# Mutating a nanobody against a bacterial DUF6150 family protein

The target is a bacterial DUF6150 family protein, possibly a single domain of it: MAKIFVVDRDYKATVKIFAVDREYKADLLYFEVDRDYKAKGDTNWFYVDREYQASVKIFWVDREYKADIKVFKVDRDFKAKWNKSHAWINRLG

The starting nanobody, numbered sequentially along its chain: QVQLVESGGGLVQPGRSLRLSCAASGYPLSVMDVAWYRQAPGKQRELVASIDNFGRTNYADSVKGRFTISRDNGKNTVYLQMNSLKPEDTAVYYCNVNRVGYWGQGTQVTVSS

The predicted pose of the binder on its target:
Amino acid sequence: MAKIFVVDRDYKATVKIFAVDREYKADLLYFEVDRDYKAKGDTNWFYVDREYQASVKIFWVDREYKADIKVFKVDRDFKAKWNKSHAWINRLG
Amino acid sequence: QVQLVESGGGLVQPGRSLRLSCAASGYPLSVMDVAWYRQAPGKQRELVASIDNFGRTNYADSVKGRFTISRDNGKNTVYLQMNSLKPEDTAVYYCNVNRVGYWGQGTQVTVSS
């Protein structure tokens, strides 16, 4: 279950994330859910308020080359997927 | 790091309008979820309005129909247009992006006769 805590410094993060402006540029298309039980797999993200609740700590980087994963937020759960094979598959949840 | 600067607050009479600005440097707000929060003295910080990367908006019930959140990607700025202001809207207003866990100085809005 991908329970996401956002950190304010890159050294605190498990994974660094860059938001891209088009679906085809992303490694991962993710869908934000409003309940923790809906956060299935890597692709449905539930944001948590406390670090101990998180499966992964993320940091939003300001340059693509600094990121471990390029992501795009989708508006439907059925659109959420990995666009390609990636080193982080099954490691967010 | 993304830096956020809130501005546009002031002292106004009830029924008047203000437009708040949240300007960012370093990272495009067009791909981020941006939210305005407010905190009145002695109260908890509360969500006022939000806009996601698809342009979908959400509003607190107390401000629906009076406040409008919008984004100008050319200026990398998110706005909160506040119409028909009431004394109960008096607060420090903060912007936040992608649920980052810190807050700037905010901008003071005071609505008083």

All structures and binding outcomes here are computed predictions, not measurements.

Round 1. Y27R and R99Y are made in the starting design. In CDR1, Y27 rests against target F18, V61 and D62 and hydrogen-bonds to the backbone of A19. In CDR3, R99 forms a salt bridge with target E32 and lies against Y47. The pair seems to diminish predicted affinity, so the starting design remains the current lead. No reliable bound arrangement emerges. Losing the salt bridge is a plausible cause, but the two mutations cannot be separated.

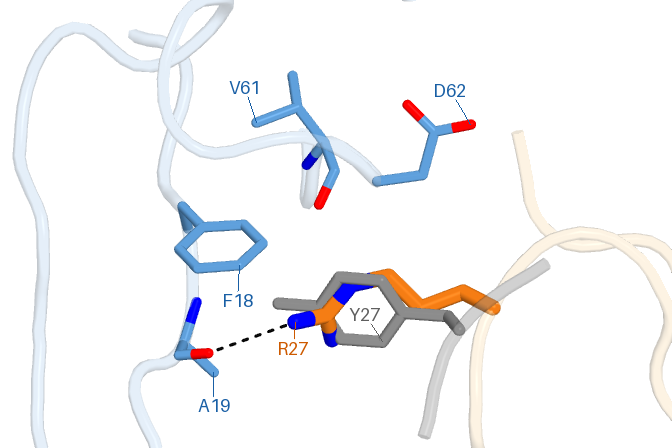
Y27R near target F18, A19, V61 and D62, with the old side chain gray, the new one orange and target residues blue. Each close-up shows one of several predicted models, with close polar atoms joined by dashes; only those that persist from model to model count as bonds in the text.

Round 2. N53D changes a CDR2 residue that touches target K73, and G101S changes a CDR3 residue with no lasting contact. Predicted binding under the pair is impaired, and both are dropped. An aspartate near a lysine looks attractive on paper, but the placement of this variant is too uncertain to explain the result.

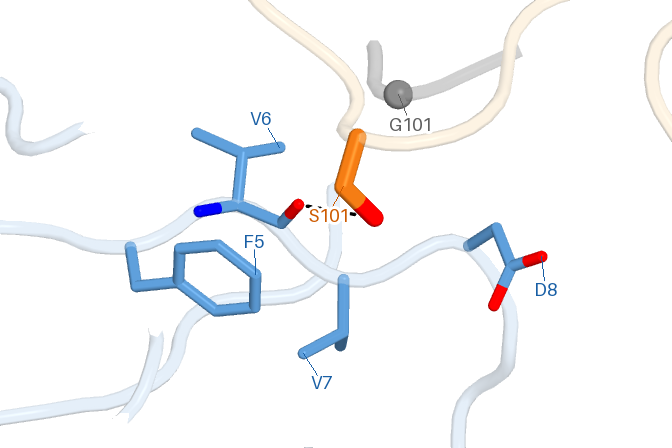
G101S beside target F5, V6, V7 and D8.

Round 3. R99L alone replaces the arginine that meets target E32 and Y47. It yields a binder predicted to grip the target less firmly than the current lead, and it is discarded. The model cannot dock it convincingly. Leucine could cover an aromatic ring but cannot pair with a carboxylate, which suggests that arginine's charge and reach matter here.

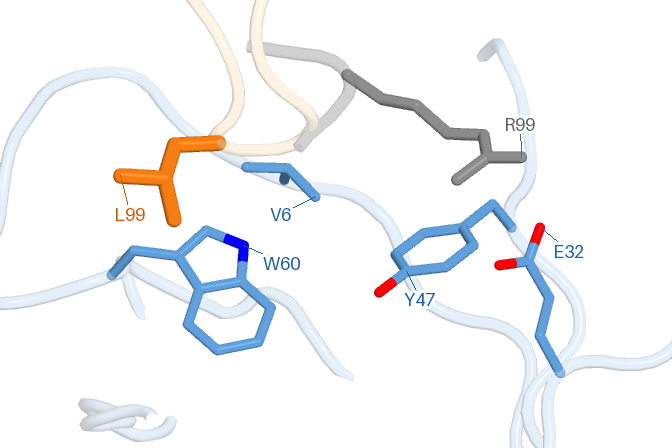
R99L, overlaid on the earlier pose, near target E32, Y47 and W60.

Round 4. G26S and G101A give side chains to two glycines. G26, in CDR1, grazes target D62 and R63, while G101 has no steady partner. The pair seems to enhance predicted affinity and becomes the current lead. S26 still only brushes target D62, but A101 lies against target F5 and makes a backbone-to-backbone hydrogen bond with V6, which the binder's V100 now touches too. Alanine may settle CDR3 along this target strand, although neither mutation is tested alone.

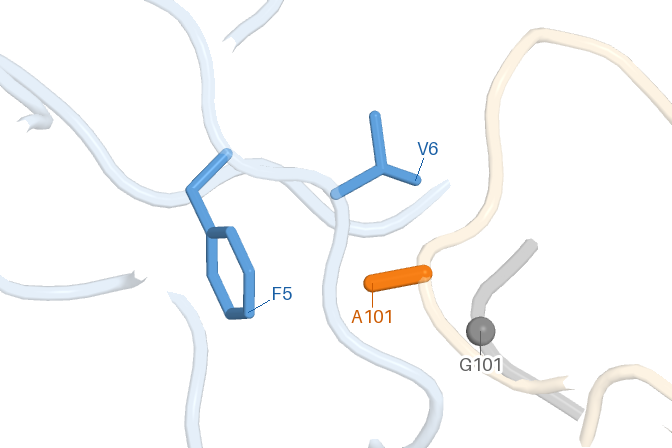
G101A with target F5 and V6.

Round 5. R99S removes the partner of target E32 and Y47, and Y102R replaces a CDR3 ring that rests on target D8. Binding under these mutations is predicted to be severely impaired, and the lead stands. No dependable pose is found. Serine can neither reach as far as arginine nor supply its charge, and a new arginine three positions along apparently does not compensate.

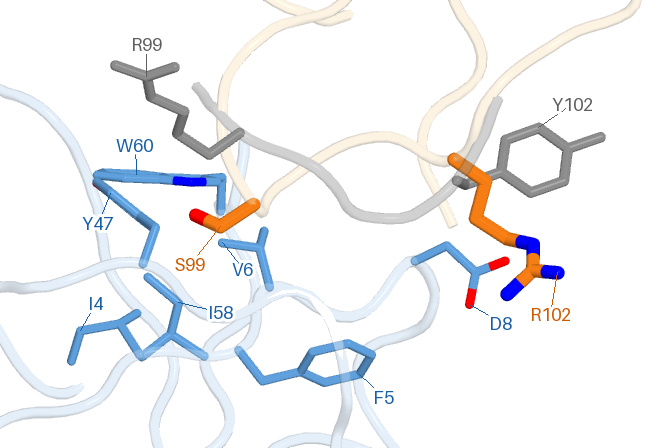
R99S and Y102R, overlaid on the earlier pose, near target F5, D8, Y47 and W60.

Round 6. N98L alters a CDR3 residue that lies against target W60 and holds it through a backbone hydrogen bond. It yields a binder expected to grip less firmly than the current lead, and it is not kept. L98 has no stable contact. The binder's M32 and V100 now touch target W60, while D33 loses its packing on target K73 and V100 leaves target V6. The branched leucine probably fits poorly and shifts the loop.

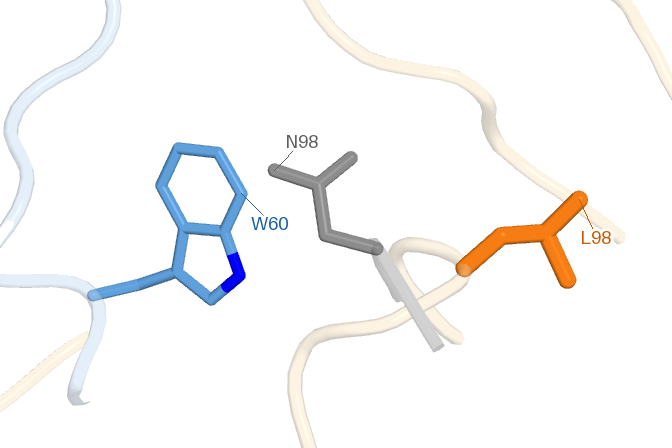
N98L beside target W60.

Round 7. N98S shortens the residue at target W60, and V100W enlarges the one touching target V6. Together they seem to diminish predicted affinity, leaving the lead unchanged. The variant has no trustworthy pose. Tryptophan may be too bulky for this stretch of CDR3, though the serine could also be responsible.

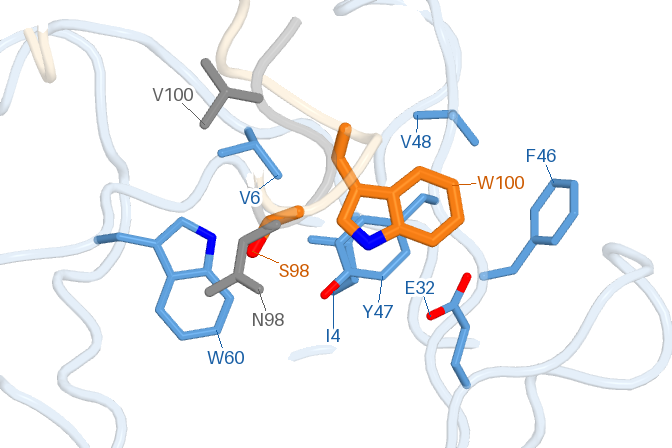
N98S and V100W, overlaid on the earlier pose, near target V6, Y47 and W60.

Round 8. Y27R is paired with Y102D. In the current lead, Y27 lies against target W60 and hydrogen-bonds to its backbone, and Y102 rests on target D8. Predicted binding is roughly preserved, and the lead is retained. R27 touches target F18 and D62 and bonds to the backbone of A19, while D102 only skims target D8 and R9. The binder's A101 gains target D8, but F54 loses target F72 and V100 loses target V6. Arginine appears tolerable at 27, which points toward R99Y as the problem in round 1.

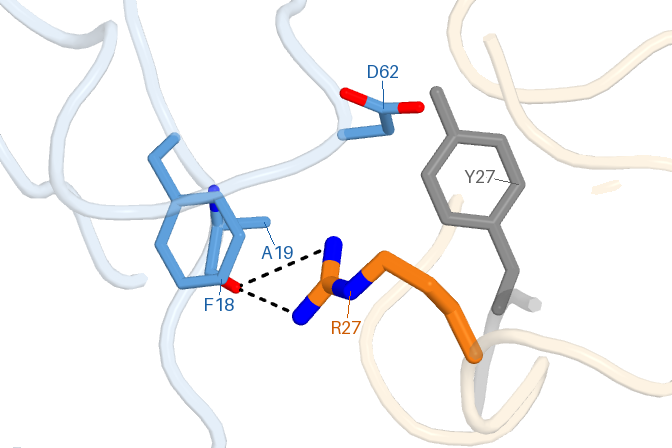
Y27R with target F18, A19 and D62, the old binder overlaid on the new pose.

Round 9. S26A removes a hydroxyl close to target D62, and A101L enlarges the residue that touches target F5 and bonds to the V6 backbone. The resulting binder is predicted to grip less firmly and is set aside. A26 grazes target D62 and R63. L101 reaches target F5 and V7, but the backbone bond is gone, so the larger side chain may be holding the two main chains apart.

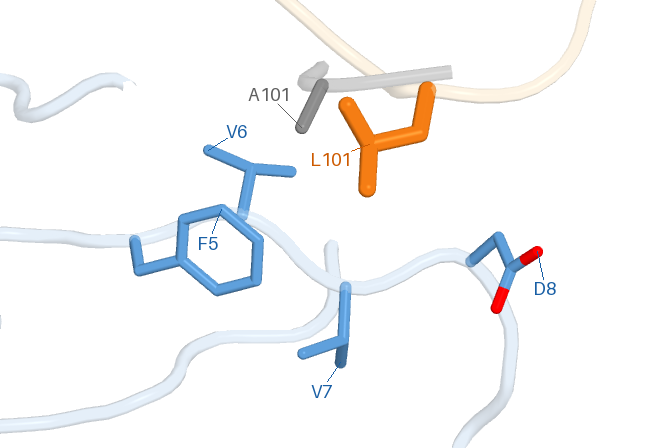
A101L beside target F5, V6, V7 and D8.

Round 10. F54Y adds a hydroxyl to the CDR2 ring that lies across target F72, K73, V74 and D75. It seems to enhance predicted affinity and is carried into the current lead. Y54 keeps target F72, V74 and D75 and gains no new hydrogen bond, so the contacts do not explain the improvement. A ring with a polar tip may simply suit this partly charged patch.

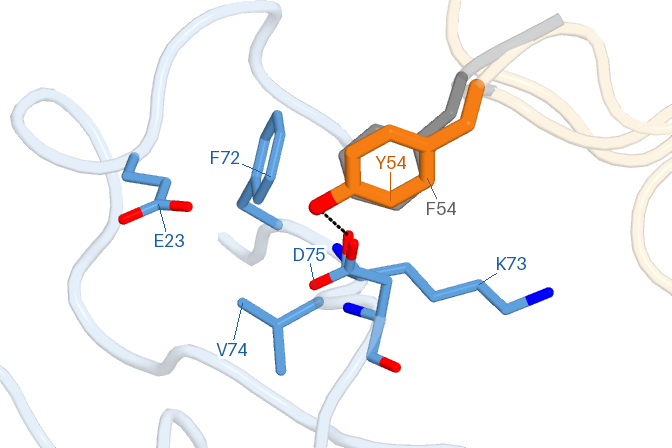
F54Y with target E23, F72, K73, V74 and D75.

Round 11. Y27H is combined with A101L. In this lead, Y27 touches target F18, A19, V61 and D62 and bonds to the A19 backbone, while A101 holds target F5 and V6. Modelled binding is impaired, and neither mutation is kept. H27 retains only target F18 and D62, and L101 again lacks the backbone bond to target V6. The binder's V31 gains target V20, but Q1 loses target R9 and V100 loses target D8. Either missing backbone bond could contribute.

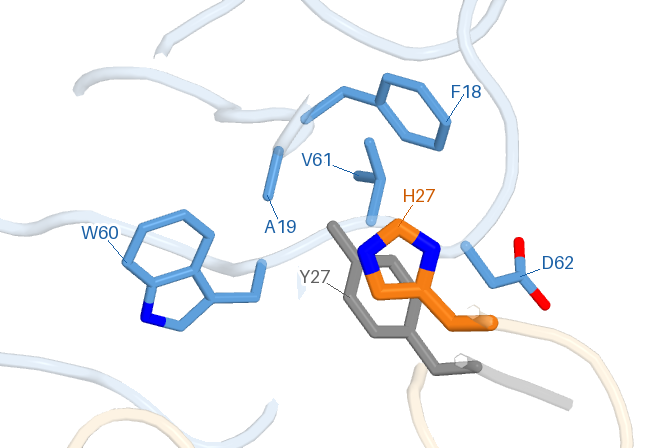
Y27H near target F18, A19, W60, V61 and D62.

Round 12. N98G and V100S trim CDR3, where N98 contacts target W60 and V100 touches target V6 and D8. They yield a binder predicted to grip more firmly, which becomes the current lead. G98 keeps the backbone hydrogen bond to target W60, and S100 only brushes target V6, V7 and D8. In CDR1, S26 now hydrogen-bonds to target D62, and V31 touches target V20. Less bulk in CDR3 may let the binder seat better, though the credit belongs to the pair.

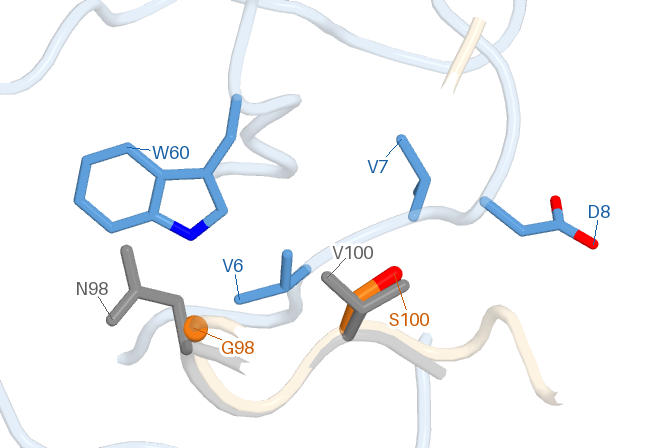
N98G and V100S with target V6, V7, D8 and W60.

Round 13. S26G removes the hydroxyl bonded to target D62, and A101P replaces the alanine that touches target F5 and V7 and bonds to V6. The pair seems to diminish predicted affinity and is dropped. G26 merely grazes target D62. P101 touches target V6, V7 and D8 without the backbone bond, plausibly because proline has no amide hydrogen to donate. The binder's Y27 and Y102 also lose target V61 and D8, respectively.

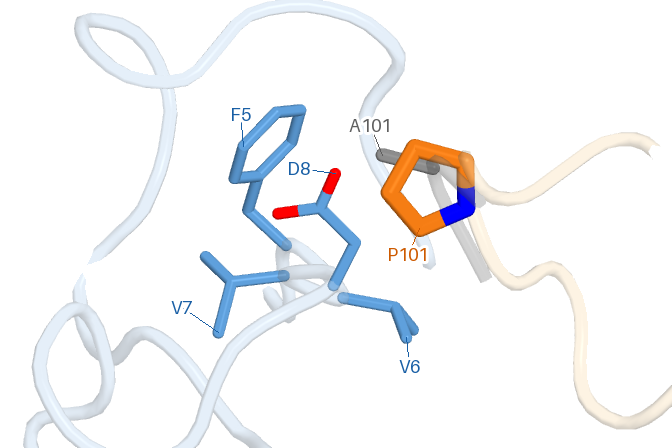
A101P beside target F5, V6, V7 and D8.

Round 14. R99Y replaces the partner of target E32 and Y47, and S100D changes a residue lightly touching target V6, V7 and D8. Predicted binding under the pair is greatly impaired, and the lead stays. No credible complex is obtained. Removing a positive charge and adding a negative one probably suits this site badly, with target E32 and D8 both nearby.

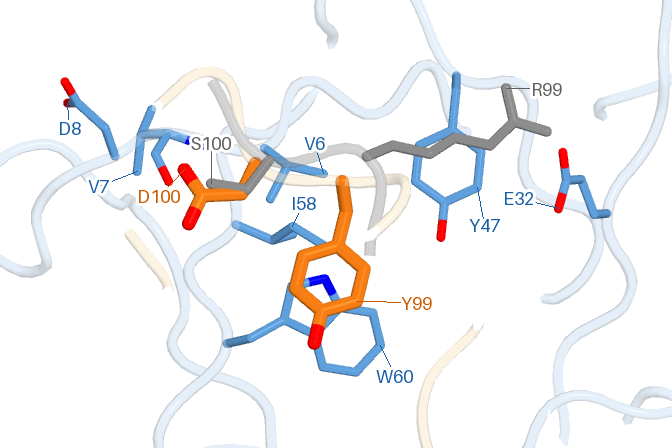
R99Y and S100D, overlaid on the earlier pose, near target D8, E32 and Y47.

Round 15. Y102F removes the hydroxyl from the ring resting on target D8. It yields a binder expected to grip about as firmly as the current lead, which is retained. F102 touches target F5, V7 and D8, while the binder's Y27 loses target V61 and D62. The hydroxyl appears dispensable.

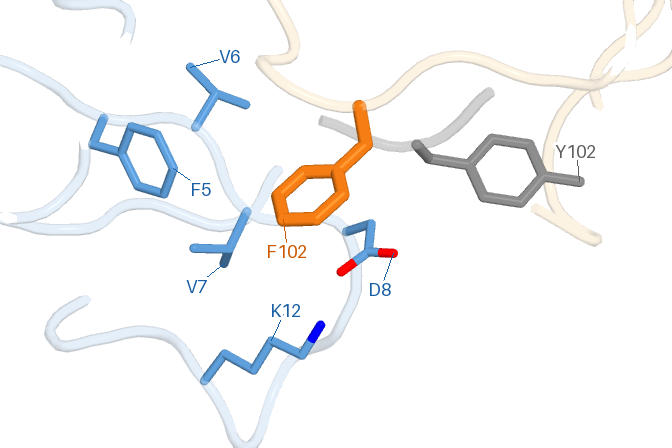
Y102F with target F5, V7, D8 and K12.

Round 16. Y27H is paired with S100G. Here Y27 touches target W60, V61 and D62 and bonds to the W60 backbone, and S100 skims target V6, V7 and D8. The pair seems to diminish predicted affinity and is not adopted. H27 lies against target F18, A19 and D62, and G100 only grazes target V6. The binder's Q1 and Y102 gain hydrogen bonds, but S26 loses its bond to target D62 and A101 its bond to target V6. A shorter residue at 27 or a looser CDR3 could underlie these losses.

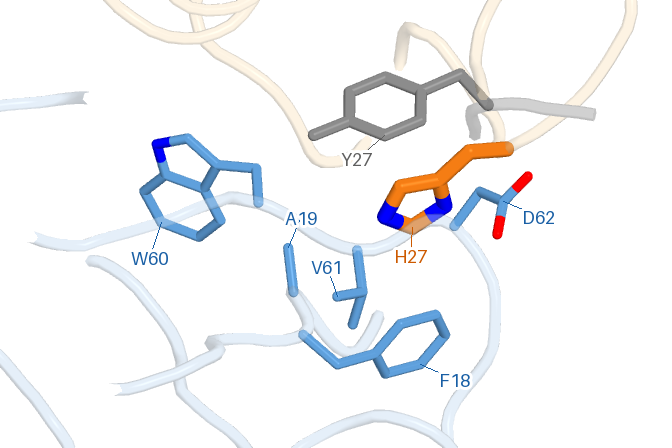
Y27H near target F18, A19, W60, V61 and D62.

Round 17. V31T puts a hydroxyl on the CDR1 residue lying against target A19, V20 and D21. Computed binding is essentially preserved, and the lead keeps valine. T31 holds the same partners and adds a hydrogen bond to the target's A19 backbone. The binder's P28 gains target D62, while Y27 loses target V61. The new bond may only repay the cost of taking a hydroxyl out of water.

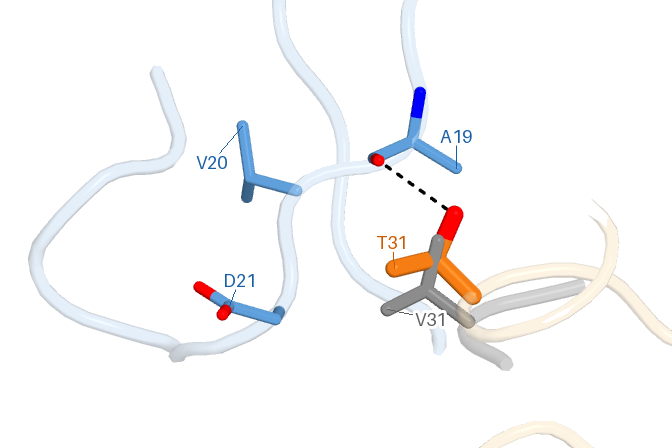
V31T with target A19, V20 and D21.

Round 18. R56P changes a CDR2 residue in only glancing contact with target D75. It yields a binder predicted to grip far less firmly than the current lead, and it is discarded. P56 has no steady contact, and the binder's D52 gains a salt bridge with target K73. These contacts do not account for so large a drop. Proline may distort CDR2, or the lost positive charge may matter at a distance.

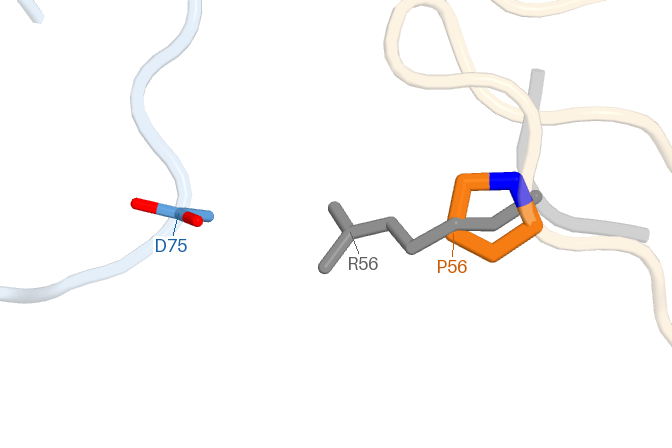
R56P near target D75.

Round 19. S26P replaces the serine bonded to target D62, and Y54E replaces the ring covering target F72, V74 and D75. The pair seems to diminish predicted affinity, and the lead is unchanged. P26 touches target D62 without a hydrogen bond, and E54 keeps only target F72. Glutamate offers less nonpolar surface and may be repelled by target D75, but either mutation could contribute.

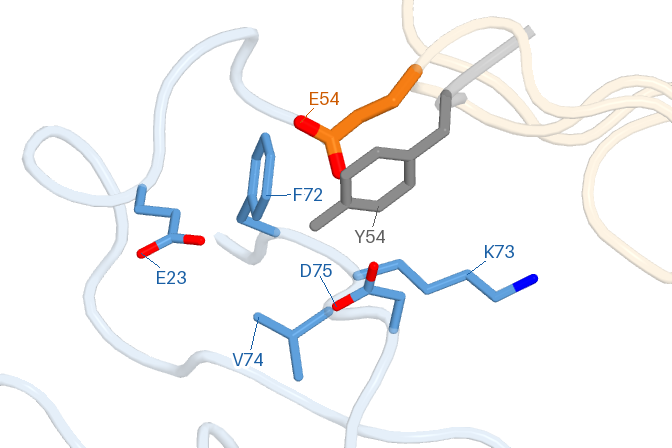
Y54E with target E23, F72, K73, V74 and D75.

The best design overall is the lead from round 12, carrying G26S, F54Y, N98G, V100S and G101A. It is predicted to bind far better than the starting design, with moderate confidence in the modelled interface. Its sequence is: QVQLVESGGGLVQPGRSLRLSCAASSYPLSVMDVAWYRQAPGKQRELVASIDNYGRTNYADSVKGRFTISRDNGKNTVYLQMNSLKPEDTAVYYCNVGRSAYWGQGTQVTVSS

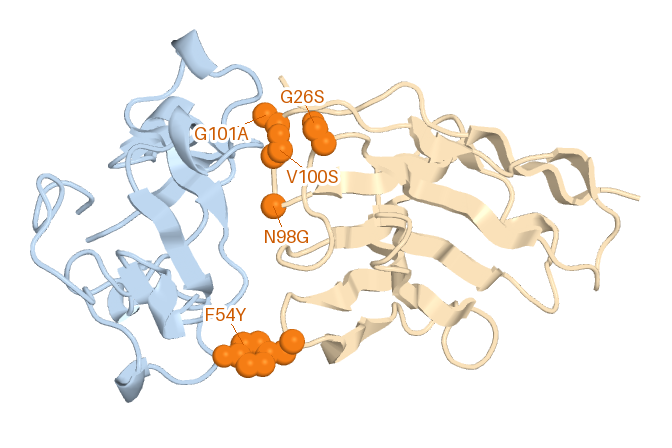
The final complex, with the target pale blue, the binder pale orange and side chains that differ from the start as orange spheres.

Against this target, the predictions favor a CDR3 with one long, positive side chain among small ones. R99 pairs with target E32 and lies against Y47, and every variant lacking it fares worse. Around it, G98 and A101 make backbone hydrogen bonds to target W60 and V6, with a small serine between them at 100. Position 102 is more forgiving.

In CDR1, the predictions favor serine at 26 to bond with target D62, a residue at 27 that can reach the target backbone, such as tyrosine, and valine or threonine at 31 against target A19 to D21. In CDR2, they favor tyrosine at 54 over target F72, V74 and D75, with the binder's D33 and N53 holding target K73.

The clearest things to avoid are losing R99, leucine at 98 and proline at 56. Histidine at 27, acidic residues at 53, 54 or 100, tryptophan at 100, and leucine or proline at 101 also accompany weaker predicted binding, though each is seen only alongside another mutation.